# Changing a minibinder against a VOC domain-containing protein

A tryptophan stands out on the strands that form this binding site, alongside a phenylalanine, several leucines and an acidic loop. The target is a VOC domain-containing protein from Mycobacteriales, and the binder is a helical miniprotein of 80 residues.

Target sequence: MTTGTMTGLHHVSFTVSDLPRSVAFYGSLGFAHERTIVVADAAGIGGRLRCAFMAAPGVRLELREYGVSGEQRAPEEHDVGSAHIALQVDDIRAWHRRLSAEGVRFLSPPLHSDTAAAMWVFLLDPDGLPVELVEPDTAGAPSGKAQGMDTVRDI

Starting binder: GFEEAYRRILRAVGSDSPEAREAIRDIVRLVEEIAEKGLYPPASLFRVLALMLRHSDNPADKLRALRAFRDGLRELLRRS

Every structure here, like every gain, loss and neutral result, is a computational estimate rather than a measurement.

The binder's third helix lies across target Leu107, Trp120, Phe122, Leu124 and Pro130 and reaches the loop bearing Glu77. Its fourth helix rests against target Leu107 and Ser108. All changes are in the binder, and each mutant is built from and compared with the current lead, initially the starting design.

## p.Leu51Phe and p.Ala65Gln

What happens with a phenylalanine in helix 3 and a glutamine in helix 4?

The mutant is inferior by the score. Binder Leu51 normally fits among target Glu77, His84, Phe122 and Pro130, while binder Ala65 grazes target Leu111. Crowding is plausible, but the mutant cannot be placed reliably, and neither change can be singled out.

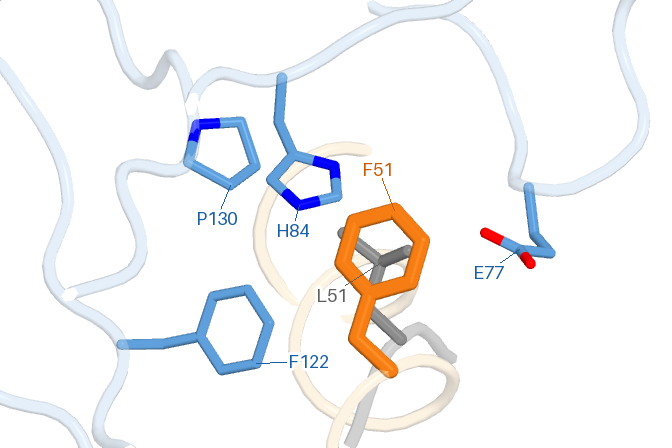
The p.Leu51Phe site, with the old side chain gray, the new one orange, and target Glu77, His84, Phe122 and Pro130 blue. Here and below, any dashes link polar atoms that lie close in one sampled model; the text follows the consensus of the predictions, so the two can differ.

## p.Arg47Phe and p.Ala65Ile

How does the binder fare with more hydrophobic side chains at these positions?

The pair is predicted to be harmful. Binder Phe47 still lies against target Pro75, Glu77, Ser82 and Pro130, but lacks arginine's salt bridge to Glu77 and hydrogen bond to the Ala83 backbone. Binder Ile65 reaches target Trp120, and some helix 3 contacts lapse. Either the lost polar bonds or the added bulk could be responsible.

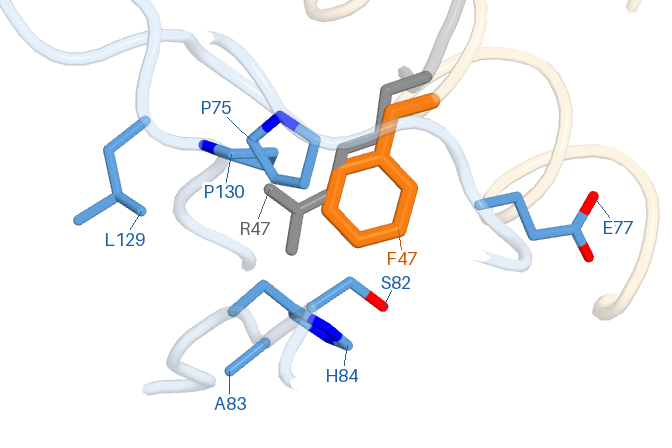
The p.Arg47Phe change among target Pro75, Glu77, Ser82, Ala83 and Pro130.

## p.Ser44Ala

What does removing this hydroxyl from helix 3 do?

It is predicted to be harmless, though it is not adopted. Binder Ser44 hydrogen-bonds to the backbone of target Gly128, whereas alanine only brushes Gly128 and Ala74. The bond may be worth little because water can satisfy the same groups.

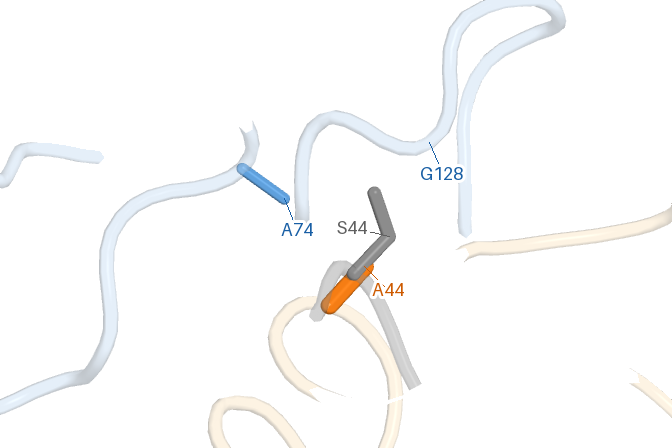
The p.Ser44Ala change beside target Ala74 and Gly128.

## p.Ala65Arg

What follows when a long, positive side chain replaces this helix 4 alanine?

The result is a predicted loss. Binder Arg65 extends to target Trp120, but binder His55 leaves target Phe122, and binder Asp57 loses hydrogen bonds to target Ser113 and the Asp114 backbone. The new contact seems to come at its neighbors' expense.

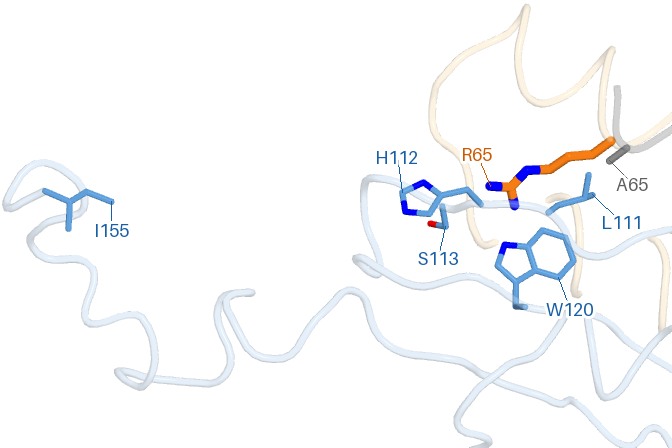
The p.Ala65Arg change with target Leu111, Ser113 and Trp120.

## p.Ala68Ile

How does a branched side chain fare one turn farther along helix 4?

The score hardly moves, and alanine stays. Binder Ile68 keeps alanine's contact with target Ser108 and adds Leu111. Meanwhile, binder Tyr40 and Arg47 lose touch with target Gly128 and Ser82, respectively, which may cancel any benefit.

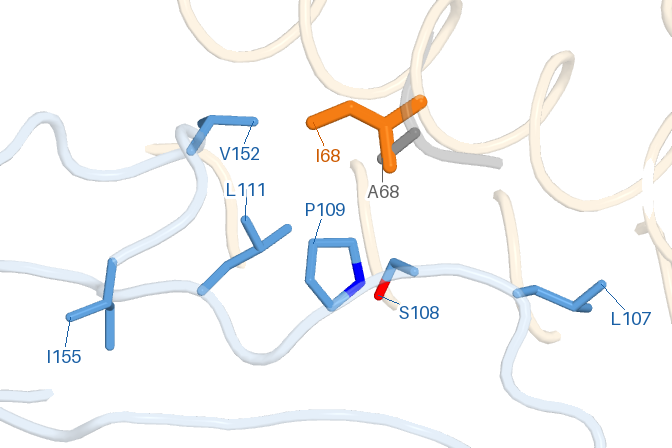
The p.Ala68Ile change near target Leu107, Ser108, Pro109 and Leu111.

## p.Arg64Lys

Does it matter which positive residue occupies this helix 4 position?

The swap is predicted to be neutral and is left behind. Binder Arg64 has no lasting target contact, and lysine only skims target Leu111. With the charge preserved, little appears to be at stake.

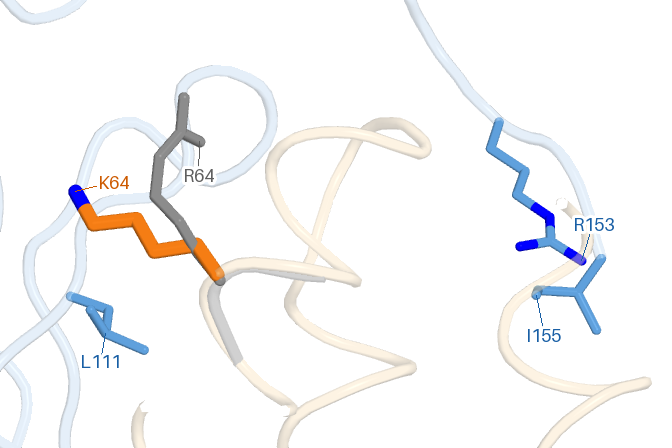
The p.Arg64Lys change near target Leu111, Arg153 and Ile155.

## p.Arg67Leu

What comes of trading a charge on helix 4 for a hydrophobic group?

The mutant is level with the current lead by the score, so arginine remains. Neither side chain engages the target steadily, which presumably leaves leucine no surface to bury itself against.

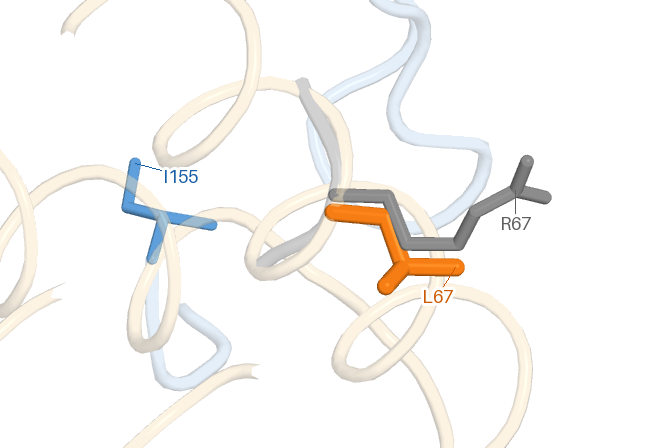
The p.Arg67Leu change with target Ile155.

## p.Leu73Trp

What does an indole ring do in place of this helix 4 leucine?

It brings a large predicted loss. Binder Leu73 only grazes target Leu107, and the mutant has no dependable bound arrangement to inspect. Tryptophan might crowd the interface or disturb the binder's own helix packing, but the contacts cannot say.

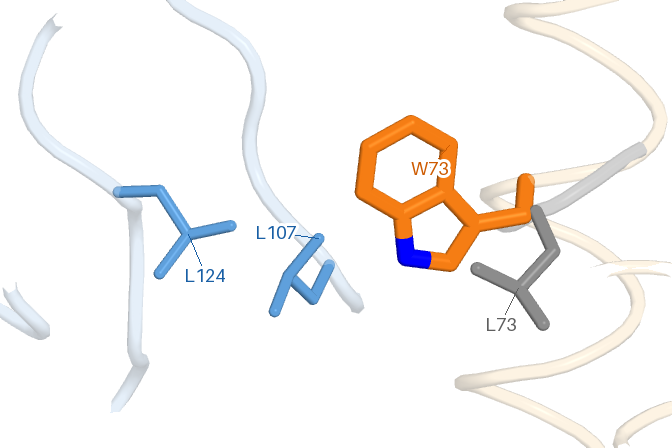
The p.Leu73Trp change beside target Leu107 and Leu124.

## p.Arg8Lys

How does lysine compare with arginine in helix 1?

It is predicted to be harmless, without displacing the current lead. Both residues form a salt bridge with target Glu76, so either positive group appears to serve.

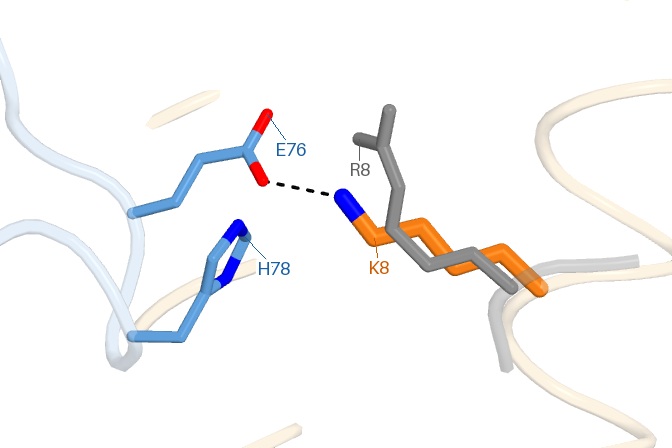
The p.Arg8Lys change near target Glu76 and His78.

## p.Ala5Glu and p.Leu76Met

What is the effect of an acid in helix 1 together with a methionine in helix 4?

This mutant is superior by the score and becomes the current lead. Binder Leu76 only brushes target Arg105 and Leu107, whereas the longer, flexible methionine settles against both. Binder position 5 has no steady target contact before or after. The new packing is a plausible cause, but neither change is tested alone.

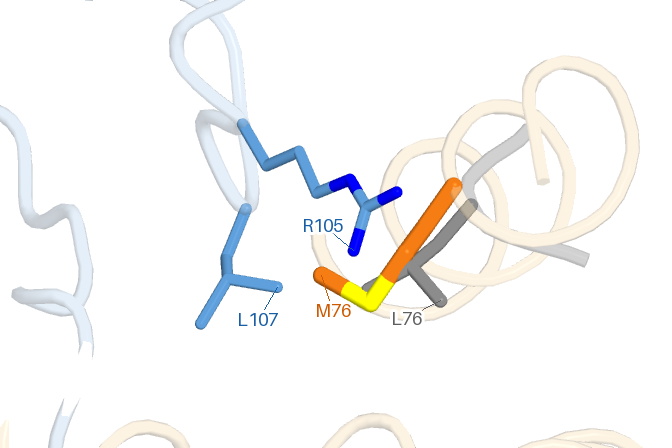
The p.Leu76Met change beside target Arg105 and Leu107.

## p.Ala65Asp

How does a short, negative side chain fare at binder position 65?

It is predicted to destabilize the complex. Aspartate presses on target Leu111, while binder His55 gains a backbone hydrogen bond with target Ser113 and stops packing against Glu132. Holding a charge against leucine may be costly, as may the extra size.

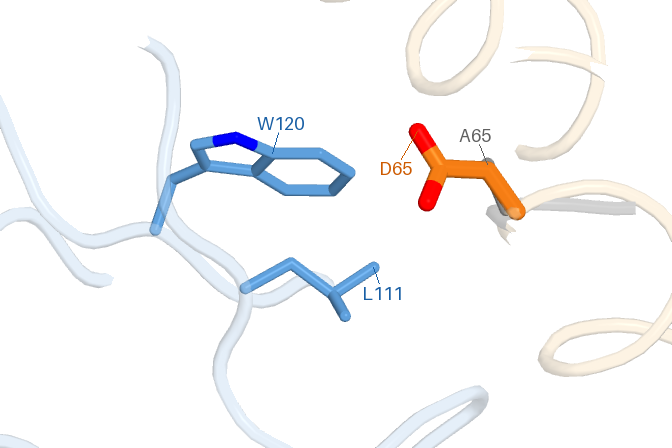
The p.Ala65Asp change with target Leu111 and Trp120.

## p.Leu51His and p.Gly72Arg

What happens when histidine enters helix 3 and arginine enters helix 4?

The mutant is far inferior by the score. Binder Leu51 offers a nonpolar surface to target Phe122 and Pro130, and binder Gly72 just meets target Phe106 and Leu107. No trustworthy placement emerges for the mutant, so polarity at the first position and bulk at the second are only suspects.

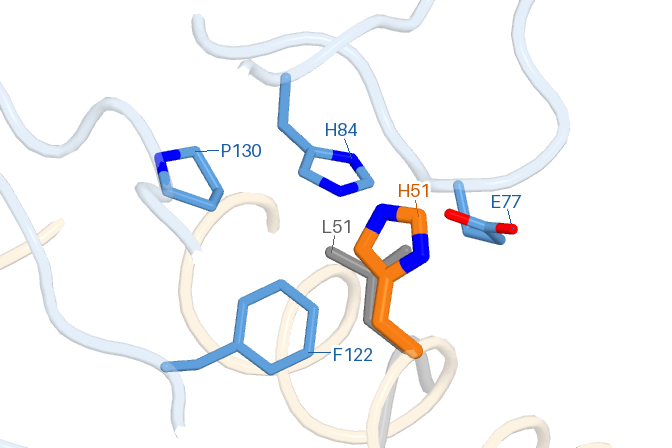
The p.Leu51His change among target Glu77, His84, Phe122 and Pro130.

## p.Ala65Val and p.Leu73Val

What do valines do here, one enlarging a helix 4 side chain and one shrinking another?

Together they are predicted to be harmful. Like the originals, binder Val65 and Val73 only graze target Leu111 and Leu107, respectively. Binder His55 exchanges packing against target Glu132 for a backbone hydrogen bond with Ser113. The contacts explain little, though valine's weaker preference for helices may contribute.

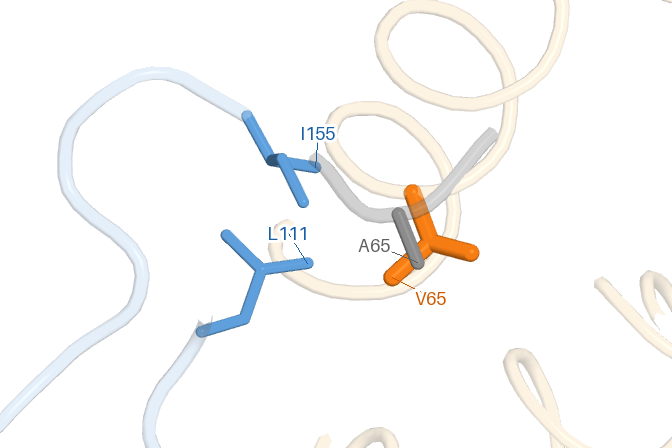
The p.Ala65Val change near target Leu111 and Ile155.

## p.Ala65Met

What about a flexible, uncharged side chain at binder position 65?

It gives a predicted loss. Methionine reaches target Trp120, while binder His55 leaves its packing against target Phe122 and Glu132 and bonds to Ser113, which loses its hydrogen bond to binder Asp57. Positive, negative and neutral replacements have each lost ground alone, suggesting that alanine's small size is what suits this spot.

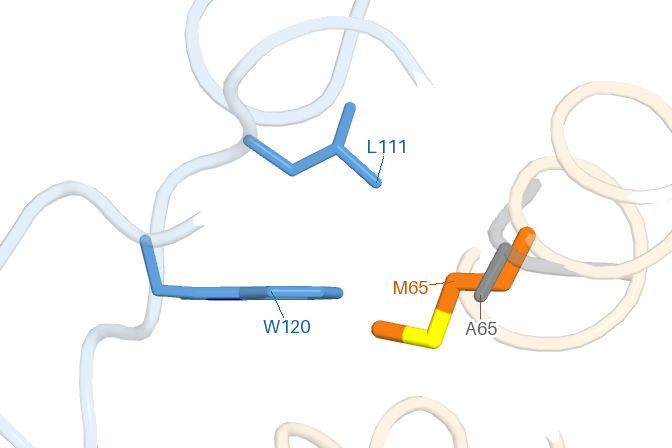
The p.Ala65Met change with target Leu111 and Trp120.

## p.Gly72Ala

What does adding a methyl group at this helix 4 glycine do?

It is predicted to stabilize the complex and joins p.Ala5Glu and p.Leu76Met in the current lead. Binder Ala72 rests on target Leu107, which glycine scarcely reaches, and binder Met52 now meets that leucine too. The methyl probably fills a small gap, and alanine also favors a helix more than glycine does.

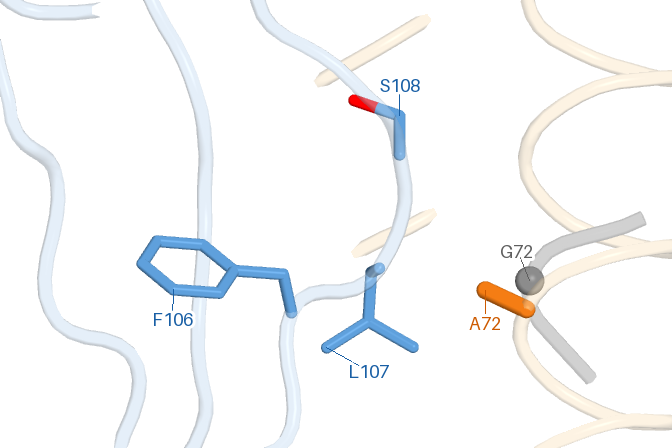
The p.Gly72Ala change beside target Phe106, Leu107 and Ser108.

## p.Arg64Lys in the Ala72 background

How does this lysine behave in the updated binder?

The predicted effect is again neutral, and arginine is retained. Binder Arg64 now brushes target Leu111 and lysine contacts it more fully, but that extra packing seems to count for little.

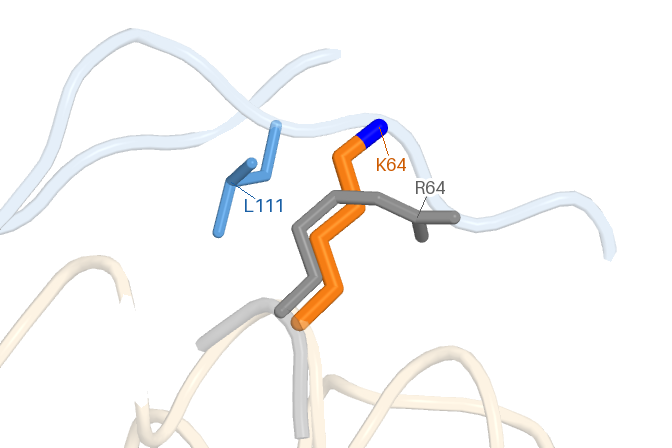
The p.Arg64Lys change beside target Leu111.

## p.Val48Thr

What happens when a hydroxyl replaces a methyl in the middle of helix 3?

This is a predicted gain, and the change is carried forward. Binder Thr48 keeps valine's contacts with target Leu107, Phe122 and Leu124 but lets go of Pro130, while binder Arg47 gains a hydrogen bond to target Ser82. Threonine's similar shape may preserve the fit while letting its neighbor adjust. It shows no hydrogen bond of its own to the target, so the explanation is tentative.

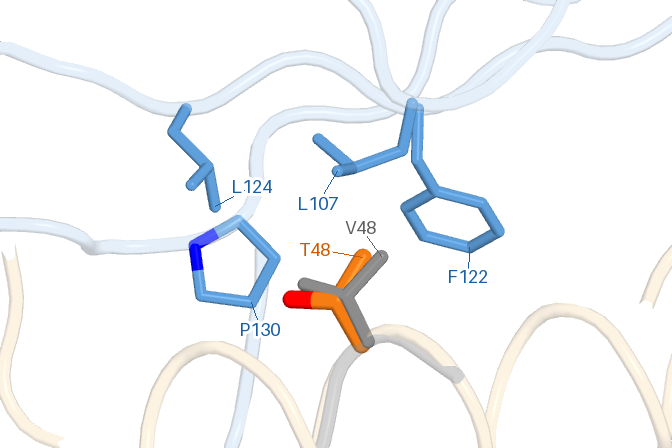
The p.Val48Thr change among target Leu107, Phe122, Leu124 and Pro130.

## p.His55Lys

How does lysine compare with histidine toward the end of helix 3?

They are about equal by the score, and histidine stays. Both lie against target Trp120 and Phe122, and lysine replaces the hydrogen bond to target Glu132 with a salt bridge. The cost of stripping water from the charges may offset their attraction.

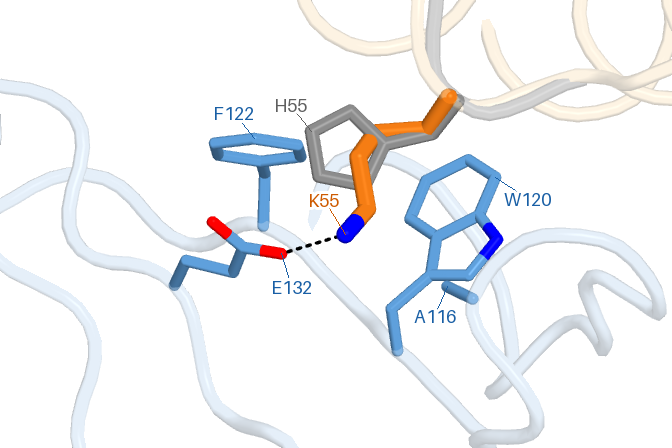
The p.His55Lys change with target Trp120, Phe122 and Glu132.

## The resulting design and what the target wants

The best design carries p.Ala5Glu, p.Val48Thr, p.Gly72Ala and p.Leu76Met. It is far superior to the start by the score, and its interface is predicted with confidence.

Final binder: GFEEEYRRILRAVGSDSPEAREAIRDIVRLVEEIAEKGLYPPASLFRTLALMLRHSDNPADKLRALRAFRDALREMLRRS

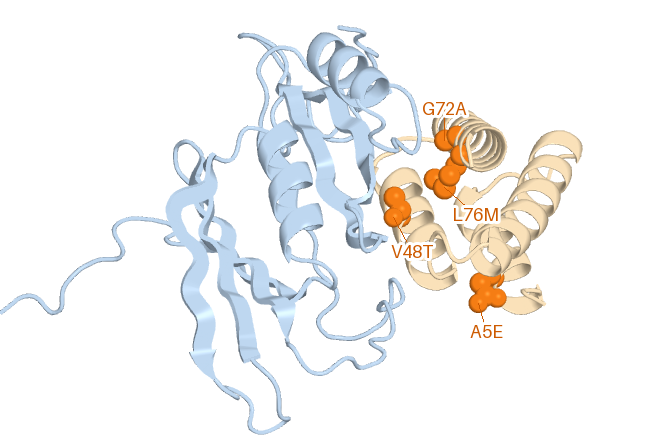
The whole final complex, with the target pale blue, the binder pale orange and side chains that differ from the start as orange spheres.

The predictions favor an interface carried by helix 3, with binder Thr48, Leu51 and Met52 covering the hydrophobic patch around target Phe122. Histidine or lysine at binder position 55 links the target's aromatic rings with its Glu132. Polar contacts surround this patch in the final model: binder Arg47 bonds to target Ser82 and the Ala83 backbone, binder Arg54 now supplies the salt bridge to target Glu77, binder Asp57 bonds to target Ser113 and Thr115, and binder Tyr40 to target Arg105. None of these polar residues is tested alone.

On helix 4, the predictions favor alanine at position 65, alanine at 72 against target Leu107, and methionine at 76 against target Arg105, the last supported only together with binder Glu5. Extra packing at binder positions 64 and 68 earns no predicted benefit. The models argue against enlarging binder Ala65 or putting tryptophan at 73 and, less certainly because the changes come in pairs, against rings at 47 or 51, arginine at 72 and valine at 73.